# Fitting an antibody to the charged face of a ferredoxin

The surface this antibody covers is a glutamate-rich helix, the loops at its ends and neighbouring strands that carry arginines. It belongs to a 4Fe-4S ferredoxin from Thermoproteota. All structures and binding outcomes here are computed, and none has been measured.

Target sequence: MTCEHFHAYKRLTETNVASKLMRETRRVLIYGACVRDEYPEIYESFSQGRTPLAVCLESEHFNVVALKVASMFARVNLEEVVVLTVDGSPHCVGLHHAVEEAAKVSGKDVMIRHVVIEEGSPIEVSNQAVKTARYLSRVERLMKKNL

Starting antibody Fv: VH: QVQLQESGPGLVKPSETLSLTCTVSGGKINEPYNAWGWIRQPPGKGLEWIGSIFFKGNAFYNPSLKSRVTISVDTSKNQFSLKMNSMTAADTAVYYCARRDEKIPKDGGNRLVWGFTYWGQGTLVTVSS VL: QSALTQPPSVSGAPGQRVAISCTGSSAKSKYGYNVHWYQQLPRTAPKLLIYGNSDRESGVPDRFSGSQSGTSASLVITGLQPEDEADYFCQSTKRYFIKSVFGTGTKVTVL

Residues are numbered sequentially along each chain, without an antibody numbering scheme. Each trial is compared with the working design, the best one so far.

## Trial 1: heavy-chain p.Tyr33Pro/p.Phe55Ile/p.Phe60Gln

What happens when three aromatic rings go at once?

Prediction: The variant is a far poorer predicted binder. Originally, Tyr33 hydrogen-bonds to target Arg50 and Glu80, Phe55 holds target Gln48, and Phe60 rests on target Glu41 and Glu44. No reliable pose emerges, and the blame cannot be divided.

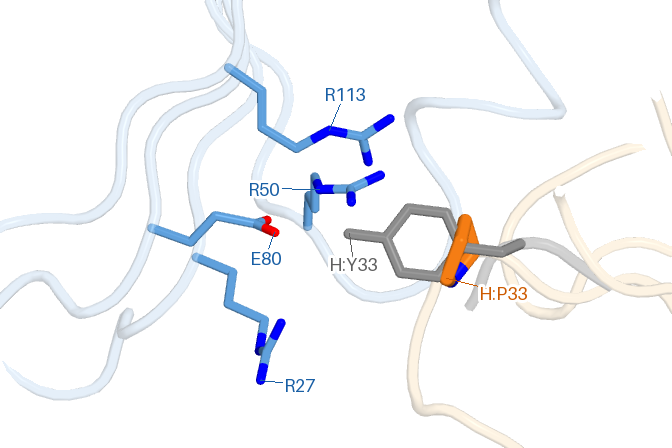
Heavy-chain p.Tyr33Pro near target Arg50 and Glu80, with the old side chain gray, the new one orange and target residues blue. Here and below, any dashes link polar atoms that lie close in one sampled model; the text follows the consensus of the predictions, so the two can differ.

## Trial 2: heavy-chain p.Phe60Tyr

Does one added hydroxyl matter?

Prediction: Predicted binding is much weaker. Phe60 lies against target Glu41 and Glu44, while the tyrosine variant cannot be placed confidently. Burying a hydroxyl beside these acids may be costly.

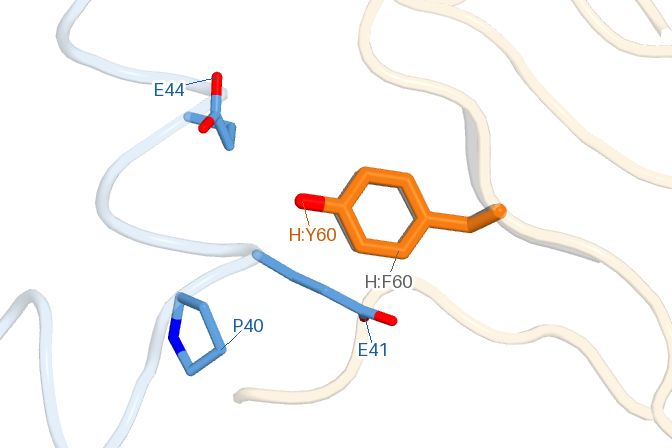
Heavy-chain p.Phe60Tyr beside target Pro40, Glu41 and Glu44.

## Trial 3: heavy-chain p.Pro32Leu/p.Tyr33Glu/p.Asn58Val

How do an acid and two aliphatic side chains fare?

Prediction: This is a better predicted binder and becomes the working design. Glu33 replaces tyrosine's hydrogen bonds with salt bridges to target Arg27 and Arg50, despite the like charge of target Glu80 nearby. Leu32 gives up proline's contact with target Gln48, and Val58 meets target Glu44 as asparagine does. Charge pairing is a plausible cause, though it is not isolated.

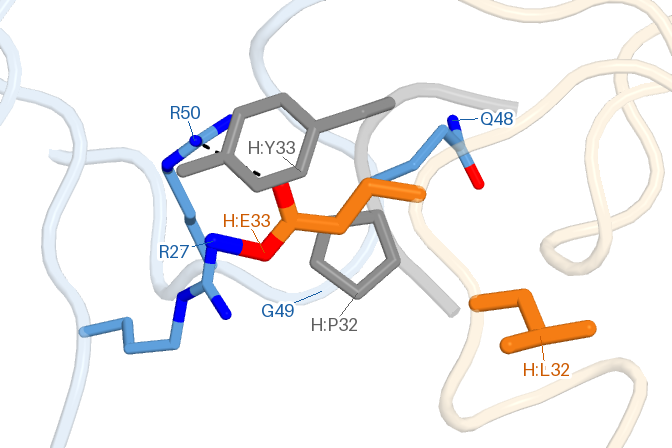
Heavy-chain p.Pro32Leu/p.Tyr33Glu near target Arg27, Gln48 and Arg50.

## Trial 4: heavy-chain p.Phe54Trp

What does a larger ring do in CDR-H2?

Prediction: It makes a far poorer predicted binder. Phe54 nestles against target Glu44, Ser45 and Gln48. With tryptophan the pose becomes uncertain, suggesting little room for extra bulk.

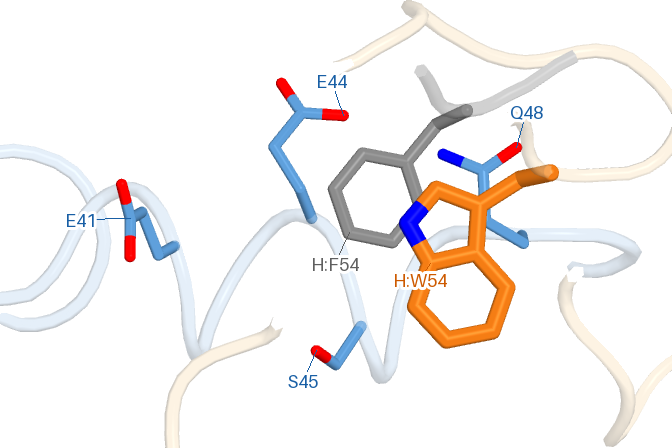
Heavy-chain p.Phe54Trp beside target Glu44, Ser45 and Gln48.

## Trial 5: heavy-chain p.Lys56Ser

What follows from shortening this lysine?

Prediction: Predicted binding is stronger, and Ser56 joins the working design. Lysine's hydrogen bond to the backbone of target Arg50 disappears, and serine only grazes target Glu44 and Gln48. Elsewhere, heavy-chain Asn34 gains a hydrogen bond to target Gln48 and light-chain Tyr31 reaches target Tyr39 and Gly120, although heavy-chain Trp114 leaves target Phe46. The smaller residue may let the loops settle more comfortably.

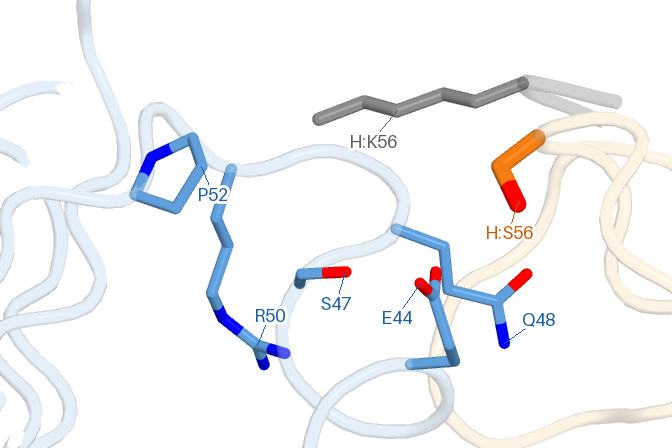
Heavy-chain p.Lys56Ser near target Glu44, Gln48 and Arg50.

## Trial 6: heavy-chain p.Phe54Tyr, light-chain p.Tyr96Lys/p.Phe97Arg

How does the acidic helix receive a hydroxyl and two positive charges?

Prediction: The result is much weaker predicted binding. In the working design, both light-chain rings contact target Glu41, with Phe97 also covering target Ile42, Ser45 and Pro122. The variant has no dependable pose, so complementary charge does not guarantee a fit.

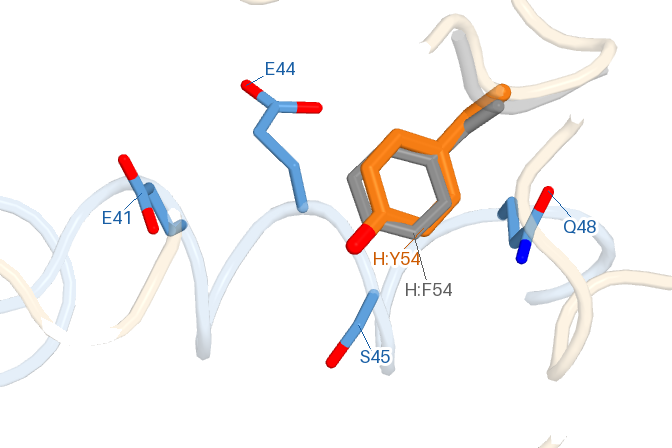
Heavy-chain p.Phe54Tyr near target Glu41, Glu44 and Ser45.

## Trial 7: heavy-chain p.Phe54Val/p.Arg111Lys, light-chain p.Tyr31Leu

What if three contacting side chains shrink?

Prediction: The antibody becomes a far poorer predicted binder. Phe54 normally lies on the helix, Arg111 on target Ile123, and Tyr31 on target Tyr39 and Gly120. Smaller replacements may leave gaps, but no trustworthy pose shows them.

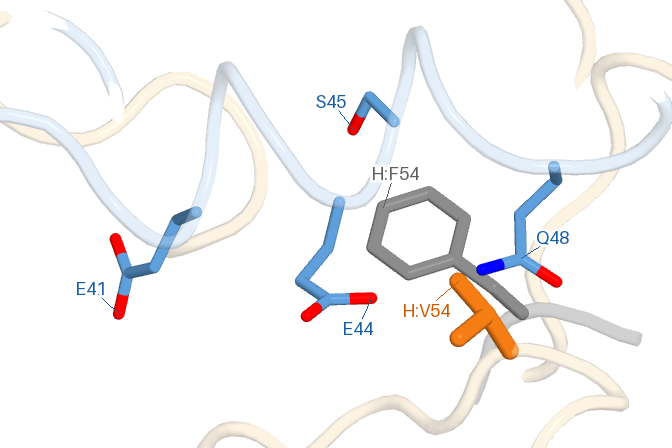
Heavy-chain p.Phe54Val beside target Glu44, Ser45 and Gln48.

## Trial 8: heavy-chain p.Phe54Tyr/p.Glu102Trp, light-chain p.Lys99Arg

How do three larger side chains change the balance?

Prediction: Predicted binding is weaker. Tyr54 adds a hydrogen bond to target Ser45, and Arg99 a salt bridge to target Glu41. Trp102 trades glutamate's salt bridge with target Arg113 for packing against target Ser45 and Phe46. Meanwhile, heavy-chain Leu112 loses target Val115 and light-chain Tyr31 loses target Gly120. New bonds need not mean a net gain.

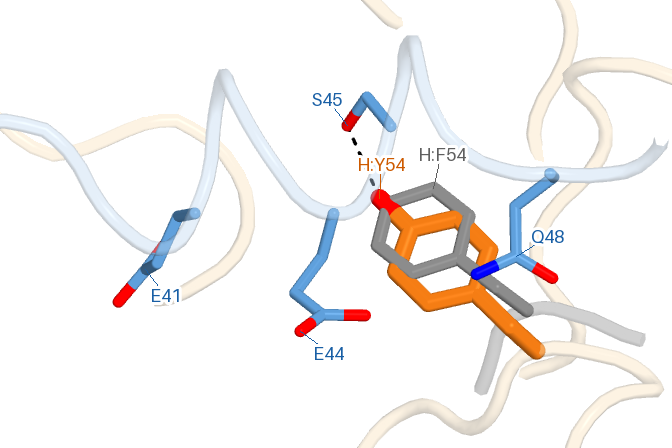
Heavy-chain p.Phe54Tyr with target Glu44, Ser45 and Gln48.

## Trial 9: heavy-chain p.Glu33Tyr/p.Gly109Ile, light-chain p.Tyr96Arg

What happens when tyrosine returns alongside two other changes?

Prediction: This combination is a poorer predicted binder. Glu33's salt bridges, by now with target Arg50 and Arg113, give way to hydrogen bonds and packing. Ile109, like glycine, only brushes target Ile123. Arg96 loses tyrosine's contact with target Glu41 and finds no lasting partner, while light-chain Tyr31 slips off the target. Any of these losses could contribute.

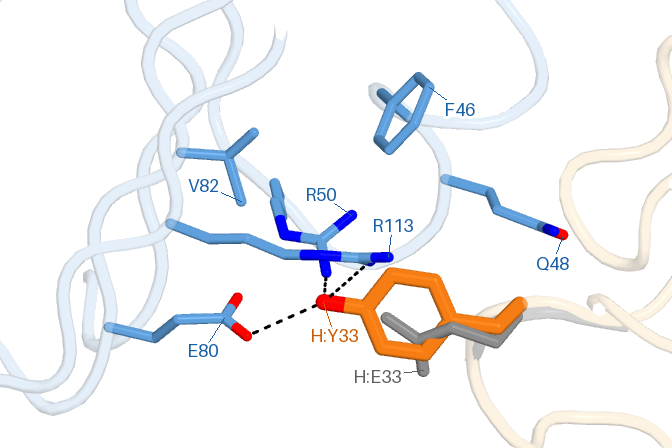
Heavy-chain p.Glu33Tyr among target Phe46, Arg50, Glu80 and Arg113.

## Trial 10: heavy-chain p.Leu32Trp/p.Phe54Asn, light-chain p.Ile98Asn

What comes of one bulky ring and two small amides?

Prediction: Predicted binding is far weaker. Leu32 now sits against target Arg27 and Gly49, Phe54 against the helix, and Ile98 against target Glu41. The asparagines remove nonpolar surface and tryptophan may crowd its site, but the pose is too uncertain to tell.

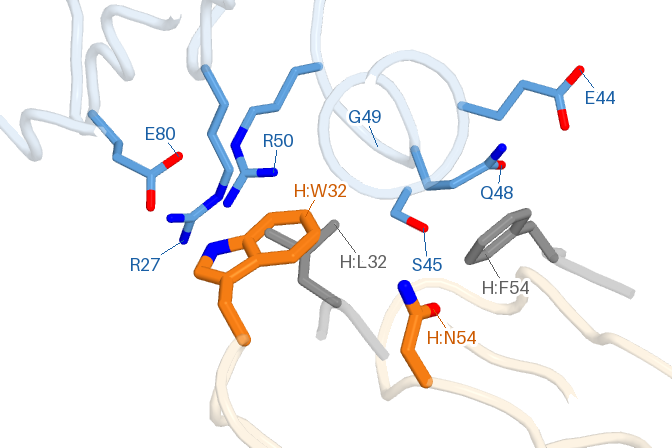
Heavy-chain p.Leu32Trp/p.Phe54Asn near target Arg27, Glu44, Gln48 and Gly49.

## Trial 11: heavy-chain p.Phe54Tyr

What does this substitution do alone?

Prediction: It gives a poorer predicted binder. Tyrosine touches the same target residues as phenylalanine, but the antibody shifts. Heavy-chain Asn34 and Phe55 lose their backbone hydrogen bonds to target Gln48, and light-chain Tyr31 leaves target Tyr39. The hydroxyl seems to be accommodated at other contacts' expense.

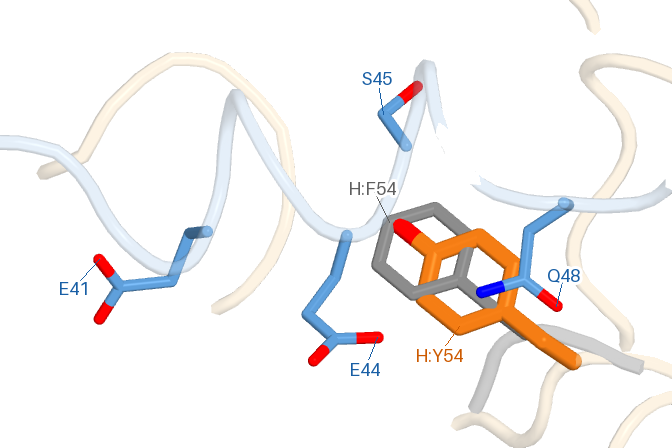
Heavy-chain p.Phe54Tyr against target Glu44, Ser45 and Gln48.

## Trial 12: heavy-chain p.Leu112His, light-chain p.Tyr96Glu/p.Ile98Asp

How do polar replacements behave in both CDR3 loops?

Prediction: Much weaker binding is predicted, with no settled pose. Leu112 ordinarily contacts target Phe46, Val115 and Pro122, a nonpolar patch that probably suits histidine less. The two acids replace residues touching target Glu41 and may repel it.

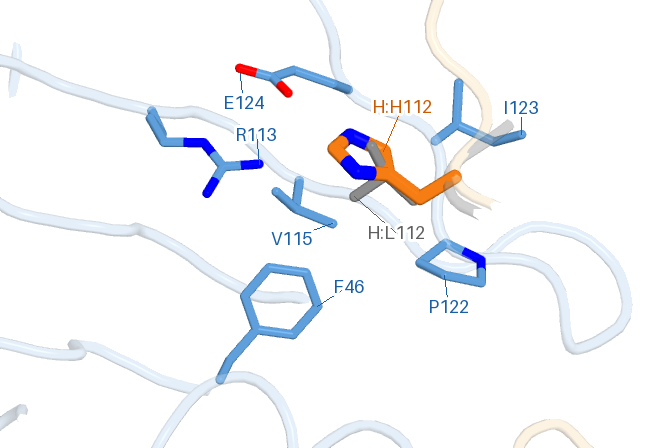
Heavy-chain p.Leu112His near target Phe46, Val115 and Pro122.

## Trial 13: heavy-chain p.Ser56Trp, light-chain p.Tyr96Asp/p.Lys99Gln

What do added bulk and a more negative CDR-L3 bring?

Prediction: The outcome is a far poorer predicted binder, whose placement is unresolved. Tryptophan may not fit where serine skims target Glu44 and Gln48. Tyr96 and Lys99 both contact target Glu41, so adding an acid and removing a base there could also hurt.

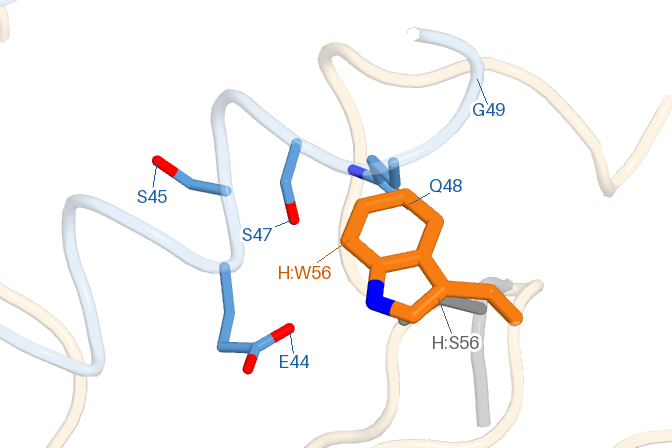
Heavy-chain p.Ser56Trp near target Glu44 and Gln48.

## Trial 14: heavy-chain p.Glu102Trp, light-chain p.Gly32Pro/p.Phe97Arg

How do two previously tried substitutions fare with a proline?

Prediction: Predicted binding is stronger, and all three enter the working design. Arg97 exchanges phenylalanine's broad packing for a salt bridge to target Glu41. Trp102 gives up target Arg113 but hydrogen-bonds to target Ser45 and contacts target Pro122, perhaps filling in for the lost ring. Pro32 lacks even glycine's faint contact with target Glu119.

Heavy-chain Glu33 and Ser56 gain hydrogen bonds to target Ser45 and Glu44, respectively, while heavy-chain Leu112 and light-chain Tyr31 lose some packing. Trp102 and Arg97 each appear earlier with the unfavorable Tyr54, which may have masked their value.

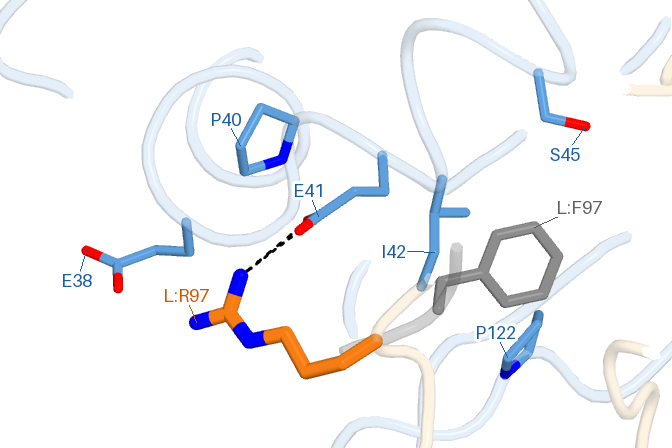
Light-chain p.Phe97Arg near target Glu41, Ile42, Ser45 and Pro122.

## Trial 15: heavy-chain p.Phe54Tyr/p.Lys103Arg, light-chain p.Tyr96Lys

How does the revised interface respond to this trio?

Prediction: It yields a much poorer predicted binder. Tyr96 now hydrogen-bonds to the backbone of target Glu38 and contacts target Tyr39, Glu41, Ile42 and Gly120; lysine keeps only Tyr39. Tyr54 gains a hydrogen bond to the backbone of target Glu41, but heavy-chain Glu33 loses one to target Ser45. Neither residue at 103 makes steady contact.

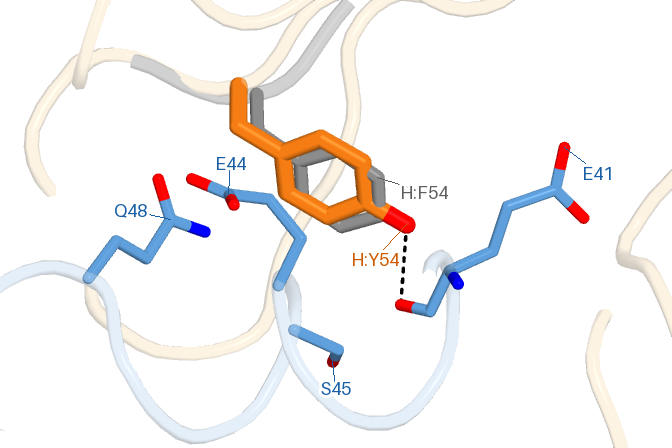
Heavy-chain p.Phe54Tyr beside target Glu41, Glu44 and Ser45.

## What this target wants

The best design comes from trial 14 and is a far better predicted binder than the start, with a confidently modelled interface. It carries heavy-chain p.Pro32Leu/p.Tyr33Glu/p.Lys56Ser/p.Asn58Val/p.Glu102Trp and light-chain p.Gly32Pro/p.Phe97Arg.

Final sequence: VH: QVQLQESGPGLVKPSETLSLTCTVSGGKINELENAWGWIRQPPGKGLEWIGSIFFSGVAFYNPSLKSRVTISVDTSKNQFSLKMNSMTAADTAVYYCARRDWKIPKDGGNRLVWGFTYWGQGTLVTVSS VL: QSALTQPPSVSGAPGQRVAISCTGSSAKSKYPYNVHWYQQLPRTAPKLLIYGNSDRESGVPDRFSGSQSGTSASLVITGLQPEDEADYFCQSTKRYRIKSVFGTGTKVTVL

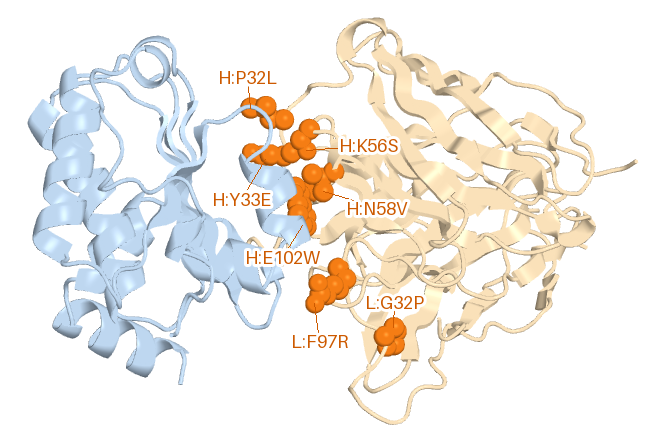
The whole final complex, with the target pale blue, the antibody pale orange and side chains that differ from the start as orange spheres.

Along the target helix, the predictions favor phenylalanine at heavy-chain 54 and 60 and a small serine at 56, each supported by a single-substitution trial. Backbone hydrogen bonds complete the grip: heavy-chain Asn34 and Phe55 hold target Gln48, while Asn110 and Leu112 pair with target Glu124 and Pro122.

With evidence only from combinations, they also favor an acid at heavy-chain 33 facing target Arg50 and Arg113, tryptophan at heavy-chain 102 over target Ser45 and Pro122, and arginine at light-chain 97 facing target Glu41, flanked by Tyr96 and Ile98.

They argue against enlarging or hydroxylating heavy-chain Phe54, hydroxylating Phe60, and putting either charge at light-chain 96, although that position is never changed alone. On this charged surface, charge pairing appears to help only when the surrounding packing fits.